Designing a minibinder against a Bacillaceae Fic/DOC family protein

The target is a Fic/DOC family protein from Bacillaceae.

Target sequence: MHPVEKAAVLHSKFVNIHPFIDGNGRTARLLMNLELFKSGYLPIIIEKEHRSEYYRVLDIAEVSGNYDPFANFLANYEEQELTRYNQLLQRERSVNKLDL

Starting binder sequence: SIEDEINRLKVILYLRLLAEAVDLMKSPDPFIRKIAEAVYKELEYRTDKKANDTFEKHPELKKEYEEIKKEAEKVINQ

Modelled complex:
Amino acid sequence: MHPVEKAAVLHSKFVNIHPFIDGNGRTARLLMNLELFKSGYLPIIIEKEHRSEYYRVLDIAEVSGNYDPFANFLANYEEQELTRYNQLLQRERSVNKLDL
Amino acid sequence: SIEDEINRLKVILYLRLLAEAVDLMKSPDPFIRKIAEAVYKELEYRTDKKANDTFEKHPELKKEYEEIKKEAEKVINQ
């Protein structure tokens, strides 16, 4: 299983257990980010403008067991973070492209 | 250097995770506290392995990391 898919599945399965009063979502996100970190991916911190989509894809995973929308959401978030870092490397990417 | 700046941004993300874990260690739910403490310790271990060079270059991040560790120790020893 791809590490991002594993992180999404871990998060969703933790939330589905519902054994806790407060902090279920925060704890699930912490476990998700530990899995991402262990796999060499950047941690994901879901900002306000993305929260509606986050809850939507999480609900799909919980209700239907279809983790694909949540895994895709995480993958897109990782891609956005990599894009920010690539802006810092823009000149080096051009040089590396020429060297290939 | 660009590599140094990327590593600085990565360590900032690691510190945000550590702080989040410490906050969850204060949860009124004893199961959440236990999970958060276990995750905090794993994150601390991995941060120590990955971030030493960045801490040498960015002492303000090292200071923040030490403050987070102090807060974690207070919570654990309560």
């Amino acid at each position: 299983m791809h590490p991002v898919e594993k992180a999404a599945v871990l998060h969703s399965k933790f939330v589905n257990i519902h054994p806790f009063i407060d902090g279920n979502g925060r704890t699930a996100r912490l476990l998700m980010n530990l899995e991402l970190f262990k796999s060499g991916y950047l941690p994901i911190i879901i900002e306000k403008e993305h929260r509606s989509e986050y809850y939507r894809v999480l609900d799909i995973a919980e209700v239907s067991g279809n983790y694909d929308p949540f895994a895709n959401f995480l993958a897109n978030y990782e891609e956005q973070e990599l894009t920010r870092y690539n802006q810092l490397l823009q000149r080096e990417r051009s040089v590396n492209k020429l060297d290939l | 250097s660009i590599e140094d700046e990327i590593n600085r941004l990565k360590v900032i993300l690691y510190l945000r995770l550590l702080a989040e874990a410490v906050d969850l260690m204060k949860s009124p739910d004893p199961f959440i506290r236990k999970i958060a403490e276990a995750v905090y310790k794993e994150l601390e271990y991995r941060t120590d392995k990955k971030a030493n060079d960045t801490f040498e270059k960015h002492p303000e991040l090292k200071k923040e990391y030490e403050e987070i560790k102090k807060e974690a120790e207070k919570v654990i020893n309560q």

All structures and effects on binding described here are computed, so they are plausible estimates and not measurements.

1. L13M+A21Y+A36L+L43M. In the starting design, binder L13 rests on target P43, A21 on target L30, and L43 on target L34 and F37, while A36 has no stable contact. These replacements are predicted to make binding weaker. The mutant cannot be placed reliably on the target, so its contacts are unknown. Crowding by larger side chains is possible, but no single replacement can be blamed. The starting sequence remains the working design, the best so far and the basis for the next mutant.

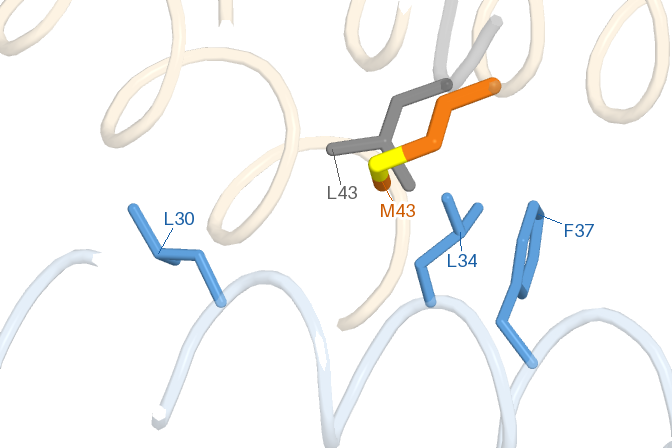
L43M beside target L30, L34 and F37, with the old side chain in gray, the new one in orange and target residues in blue. The close-ups each come from a single predicted structure, whose polar contacts are dashed; the description keeps to bonds found in a majority of the models.

2. F31V. Binder F31, in the second helix, has no consistent partner on the target. For the F31V mutant, binding probably persists about unchanged. The valine touches target H18, with no evident benefit. The aromatic ring appears dispensable here, and the working design stays as it is.

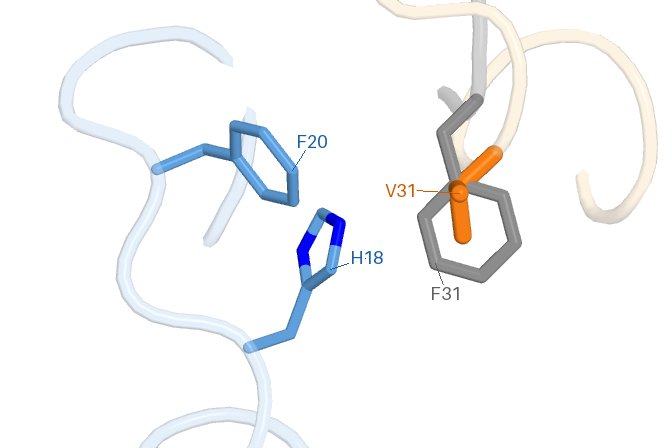
F31V near target H18 and F20.

3. I2E+L13W. Both positions lie in the binder's first helix, where I2 meets target L88 and L13 meets target P43. What the pair does, in the prediction, is reduce binding. No dependable bound structure emerges. Glutamate would put a charge against a hydrophobic leucine, and tryptophan may be too bulky for the space that L13 fills. Either could be responsible, and neither is kept.

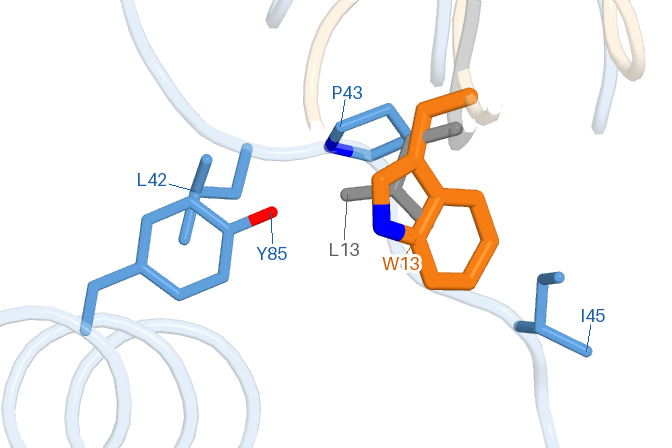
L13W with target L42, P43, I45 and Y85.

4. L24R. Binder L24, late in the first helix, lies against target R26 and L30. Computed for L24R: weaker binding to the target. The mutant's position on the target is uncertain. The likely reason is that arginine replaces a compact hydrophobic group with a long charged one, which would also repel target R26. The working design keeps L24.

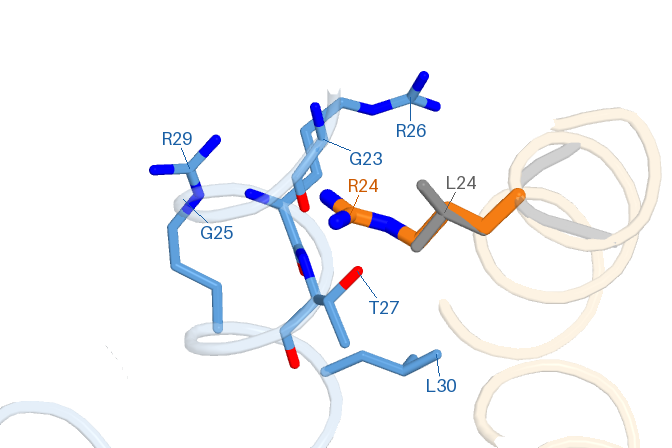
L24R, overlaid on the earlier design's pose, with target G23, G25, R26, T27, R29 and L30.

5. L9Y. Binder L9, in the first helix, leans on Y85 in a helix of the target. L9Y is predicted to make binding stronger. The tyrosine keeps the same partner, and its broad ring probably covers target Y85 better than leucine does. Since this replacement is made alone, the gain can be assigned to it. L9Y enters the working design.

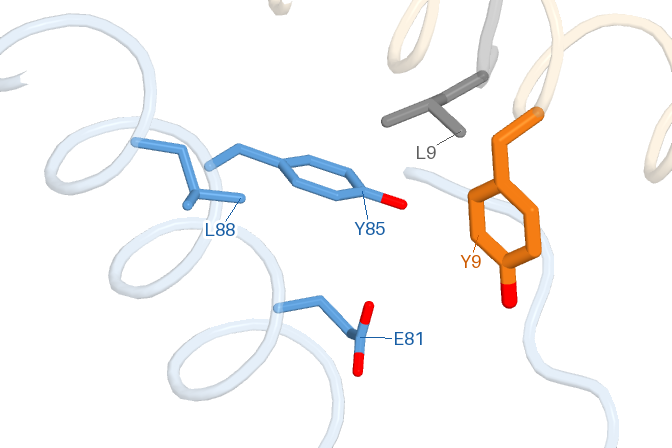
L9Y with target E81, Y85 and L88.

6. E20Q+V22I+V39A+L43I. Binder E20 forms a salt bridge with target R26, and V22 has no steady contact. In the second helix, V39 touches target L30 and L34, and L43 touches target L34 and F37. For this mutant, binding probably improves. Q20 gives up the salt bridge and only grazes target N33 and I45, while I22 still has no partner. A39 retains target L30 and I43 retains target F37, but both lose L34. Binder F31 also loses a contact with target H18, and binder I35 one with target F14.

These losses do not explain the gain. Smaller or differently branched side chains may let the helices settle better, but no replacement is isolated. All four are carried forward.

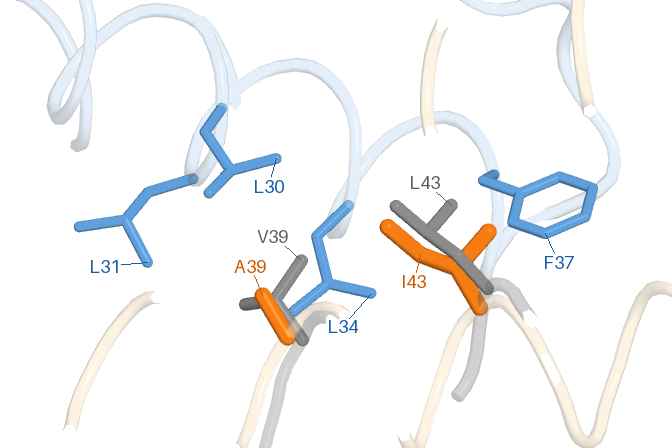
L43I and V39A with target L30, L31, L34 and F37.

7. L13F+R46W. In the working design, binder L13 now sits against target L42. Binder R46 lies along target F37 and K38 and forms a hydrogen bond to the backbone of K38. What these replacements do, by prediction, is reduce binding sharply. No reliable complex is obtained, and both are dropped. Every mutant with methionine, tryptophan or phenylalanine at position 13 has lacked a dependable pose, which suggests a site suited to leucine. Each carries other replacements, however, so that reading is tentative.

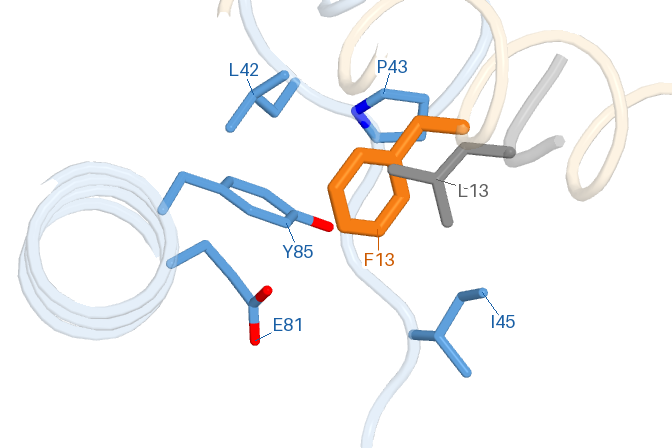
L13F with target L42, P43, I45, E81 and Y85.

8. L17A. Binder L17, midway along the first helix, touches target N33 and P43. Computed for L17A: much weaker binding to the target. Alanine keeps only P43, and a new hydrogen bond from binder Q20 to target N33 does not compensate. Cutting leucine back to a methyl group probably leaves a cavity in the middle of the interface. This position appears to need hydrophobic volume, and L17 stays.

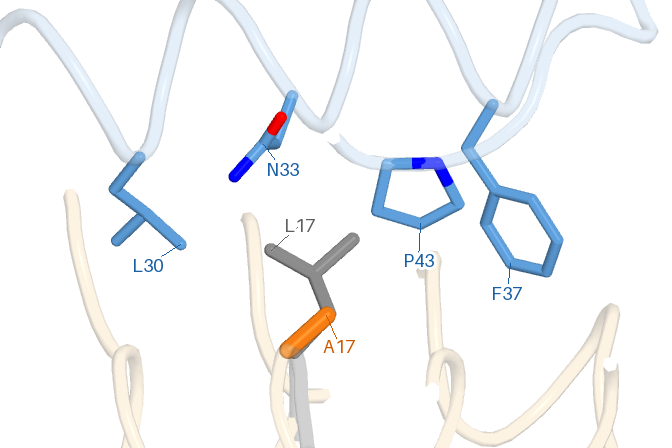
L17A with target L30, N33, F37 and P43.

9. K10R+Y14W. Binder K10 contacts target L42, and Y14 rests on target F37 and P43. The pair is predicted to make binding essentially no different. R10 and W14 keep the same partners, while binder K50 loses touch with target F37. Each replacement preserves the character of its side chain, long and basic or aromatic, which may be all these sites require. The working design is unchanged.

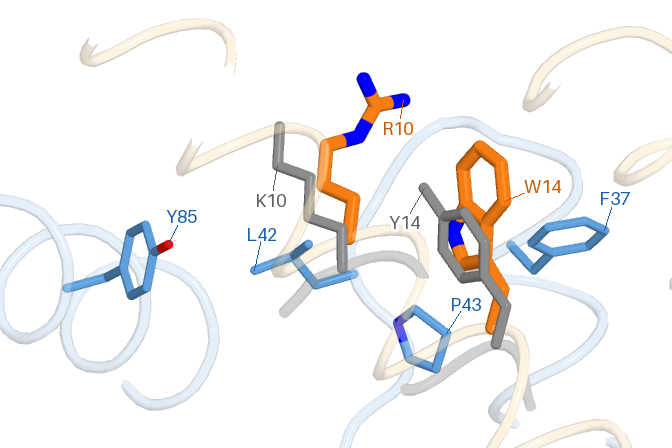
Y14W and K10R with target F37, L42, P43 and Y85.

10. L15Y+D48E. Neither binder L15, in the first helix, nor D48, in the second, makes a lasting contact with the target. For this mutant, binding probably improves. The new residues make no lasting contact either. Elsewhere, binder R16 gains a salt bridge with target E47, and binder I2 loses a contact with target L89. Any benefit is presumably indirect: glutamate favors a helix more than aspartate does, and tyrosine might alter how the binder's helices fit together. Both replacements join the working design.

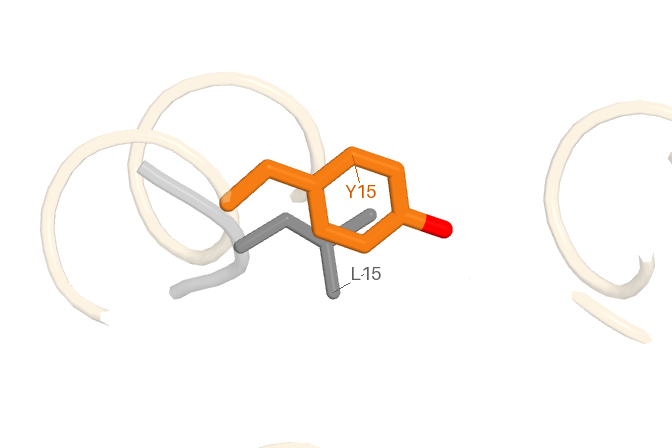
L15Y, with no target residue close enough to be drawn.

11. L24M+D29S. Binder L24 lies against target R26 and L30, and D29, in a binder loop, touches target F20. What the pair does, as modelled, is reduce binding. M24 keeps both partners and adds target T27, while S29 only brushes F20. A flexible methionine may fit less snugly than leucine, or the loop may depend on its aspartate. The two effects cannot be separated, and neither replacement is kept.

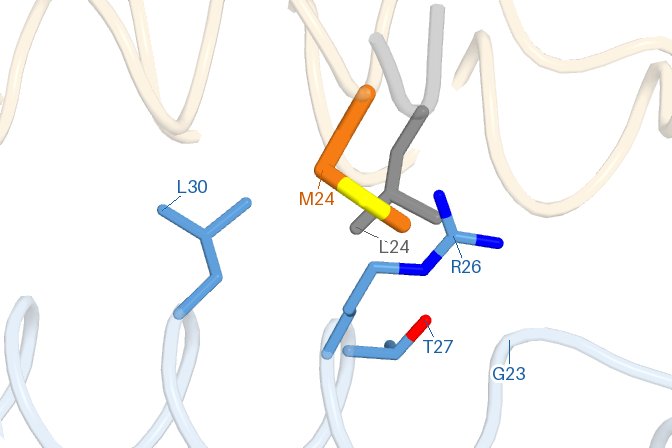
L24M with target G23, R26, T27 and L30.

12. L24D+R46W. Binder L24 again starts against target R26 and L30, and R46 against target F37 and K38, with its hydrogen bond to the K38 backbone. Computed for this pair: much weaker binding to the target. D24 forms a salt bridge with target R26 and a hydrogen bond with T27, and still touches L30. W46 keeps only F37. Binder E42 gains a salt bridge with target K38, and binder I32 shifts from target F20 to T27.

New polar bonds do not guarantee a gain, perhaps because aspartate must shed water to sit beside target L30. Yet R46W also appears in mutant 7 and may account for some or all of the loss. Both replacements are discarded.

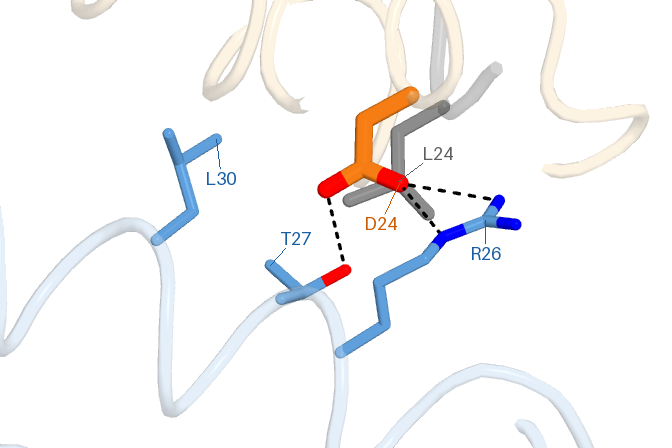
L24D with target R26, T27 and L30.

13. R46Y. The same binder arginine, which contacts target F37 and K38 and bonds to the K38 backbone, is now replaced alone. R46Y is predicted to make binding about the same. Tyrosine keeps both neighbors but loses the hydrogen bond. Binder E42 gains a salt bridge with target K38, and binder K50 a hydrogen bond to the backbone of target F37, which may offset that loss. So neither a positive charge nor that particular bond seems essential at position 46. The working design retains R46.

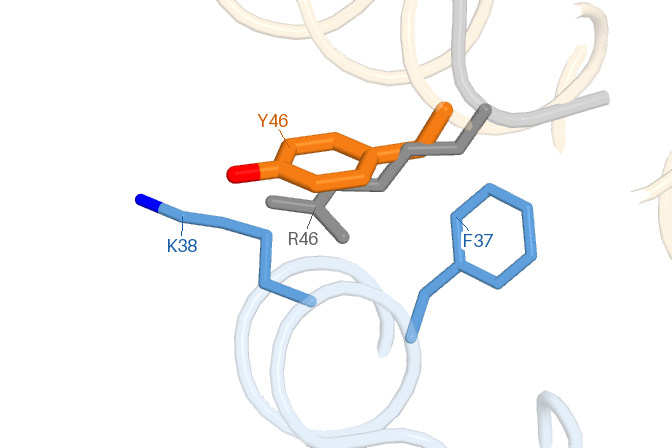
R46Y with target F37 and K38.

14. I32F+I43L. In the binder's second helix, I32 touches target F20 and I43 touches target F37. For this mutant, binding probably deteriorates greatly. F32 lies against target G23, N24 and T27 instead of F20, and L43 reaches L34 as well as F37. Binder D29 and F31 both lose target F20, with F31 moving to H18, and binder L24 loses target L30. The larger ring may pry this end of the binder away from its usual seat. I43L also undoes part of mutant 6, so it could contribute. Neither is adopted.

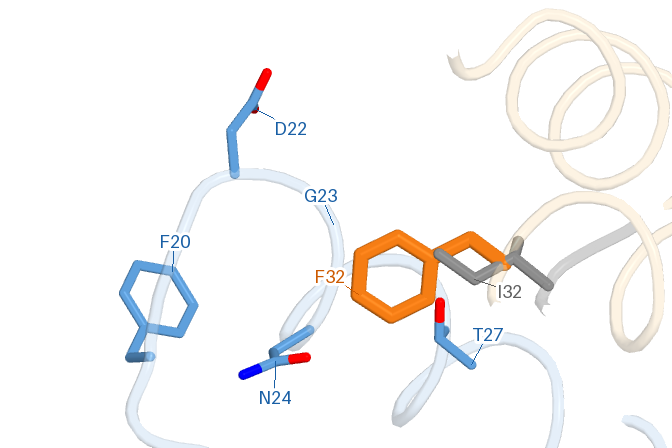
I32F with target F20, D22, G23, N24 and T27.

15. L17F+F31E. In the working design, binder L17 touches target N33, F37 and P43, and F31 touches target F20. What the pair does, in the prediction, is boost binding. F17 keeps those partners and extends to target L30 and L34, while E31 has only a faint contact with F20. Binder Q20 gains contact with target I45. Binder A21 loses target L30, E42 loses target K38, and R46 loses its backbone hydrogen bond.

Phenylalanine probably fills the central hydrophobic patch more completely, which agrees with the large predicted cost of L17A. F31E may contribute too, since the two are not tested apart. Both are carried forward.

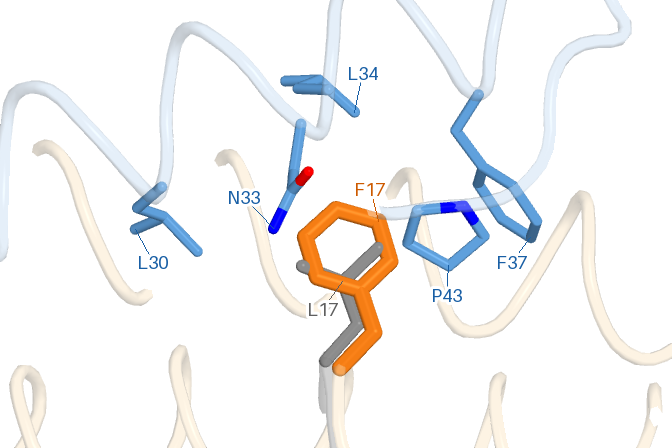
L17F with target L30, N33, L34, F37 and P43.

16. D23L+K50S. Binder D23 forms a salt bridge with target R26, and K50 lies against target F37. Computed for this pair: weaker binding to the target. Neither L23 nor S50 holds a steady contact, and binder Q20 loses target I45. Leucine cannot pair with the arginine's charge, and serine is probably too short to reach F37. Either loss could explain the result, and the working design keeps D23 and K50.

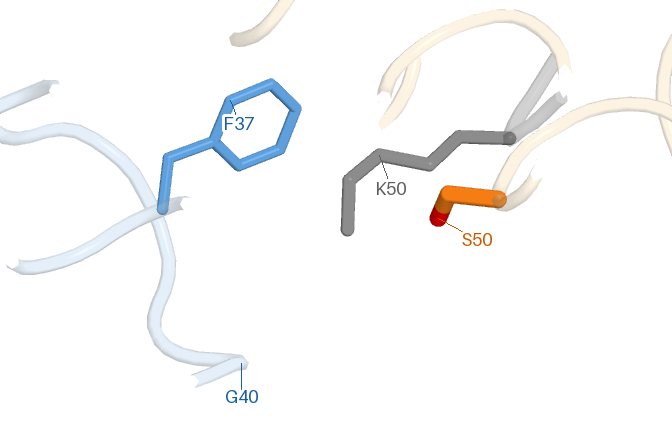
K50S with target F37 and G40.

The best design overall is mutant 15, which carries L9Y+L15Y+L17F+E20Q+V22I+F31E+V39A+L43I+D48E. It is predicted to bind far better than the starting design, and its interface is modelled with confidence.

Final binder sequence: SIEDEINRYKVILYYRFLAQAIDLMKSPDPEIRKIAEAAYKEIEYRTEKKANDTFEKHPELKKEYEEIKKEAEKVINQ

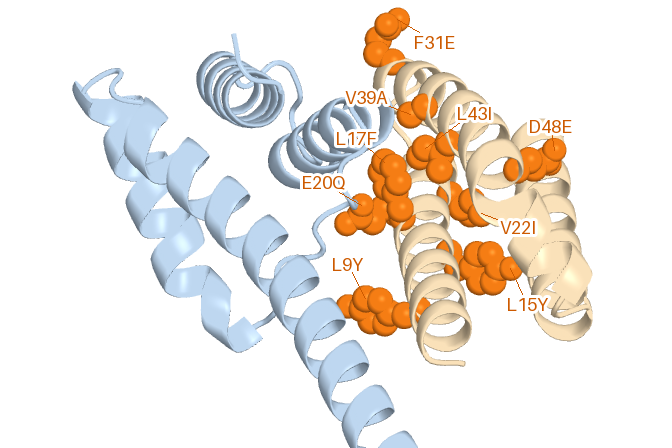
The whole final complex, with the target in pale blue, the binder in pale orange and the side chains that differ from the start as orange spheres.

The predictions favor a binder that covers the target's largely hydrophobic patch of L30, N33, L34, F37 and P43. Binder position 17 is central and needs a large hydrophobic side chain, with phenylalanine in the best design. Around it, an aromatic residue at 14 meets target F37 and P43, leucine at 13 meets L42, and A39 and I43 meet L30 and F37. At one end, tyrosine is favored at binder position 9, where it lies on target Y85 and in the final model forms a hydrogen bond to E81. Beside it, binder I2 and I6 cover target L88 and L89. At the other end, the favored residues are leucine at 24, against target R26 and L30, and isoleucine at 32, against target F20 and G23.

Polar contacts border this surface: binder R16 pairs with target E47, D23 with target R26, and Q20 with target N33. Position 46 accepts arginine or tyrosine beside target F37 and K38, and position 31 does not seem to need its ring.

The clearest things the predictions advise against are alanine at 17 and arginine at 24. Evidence from combined replacements also argues, less firmly, against aspartate or methionine at 24, bulkier residues at 13 or 32, tryptophan at 46, glutamate at 2, and giving up D23 and K50 together.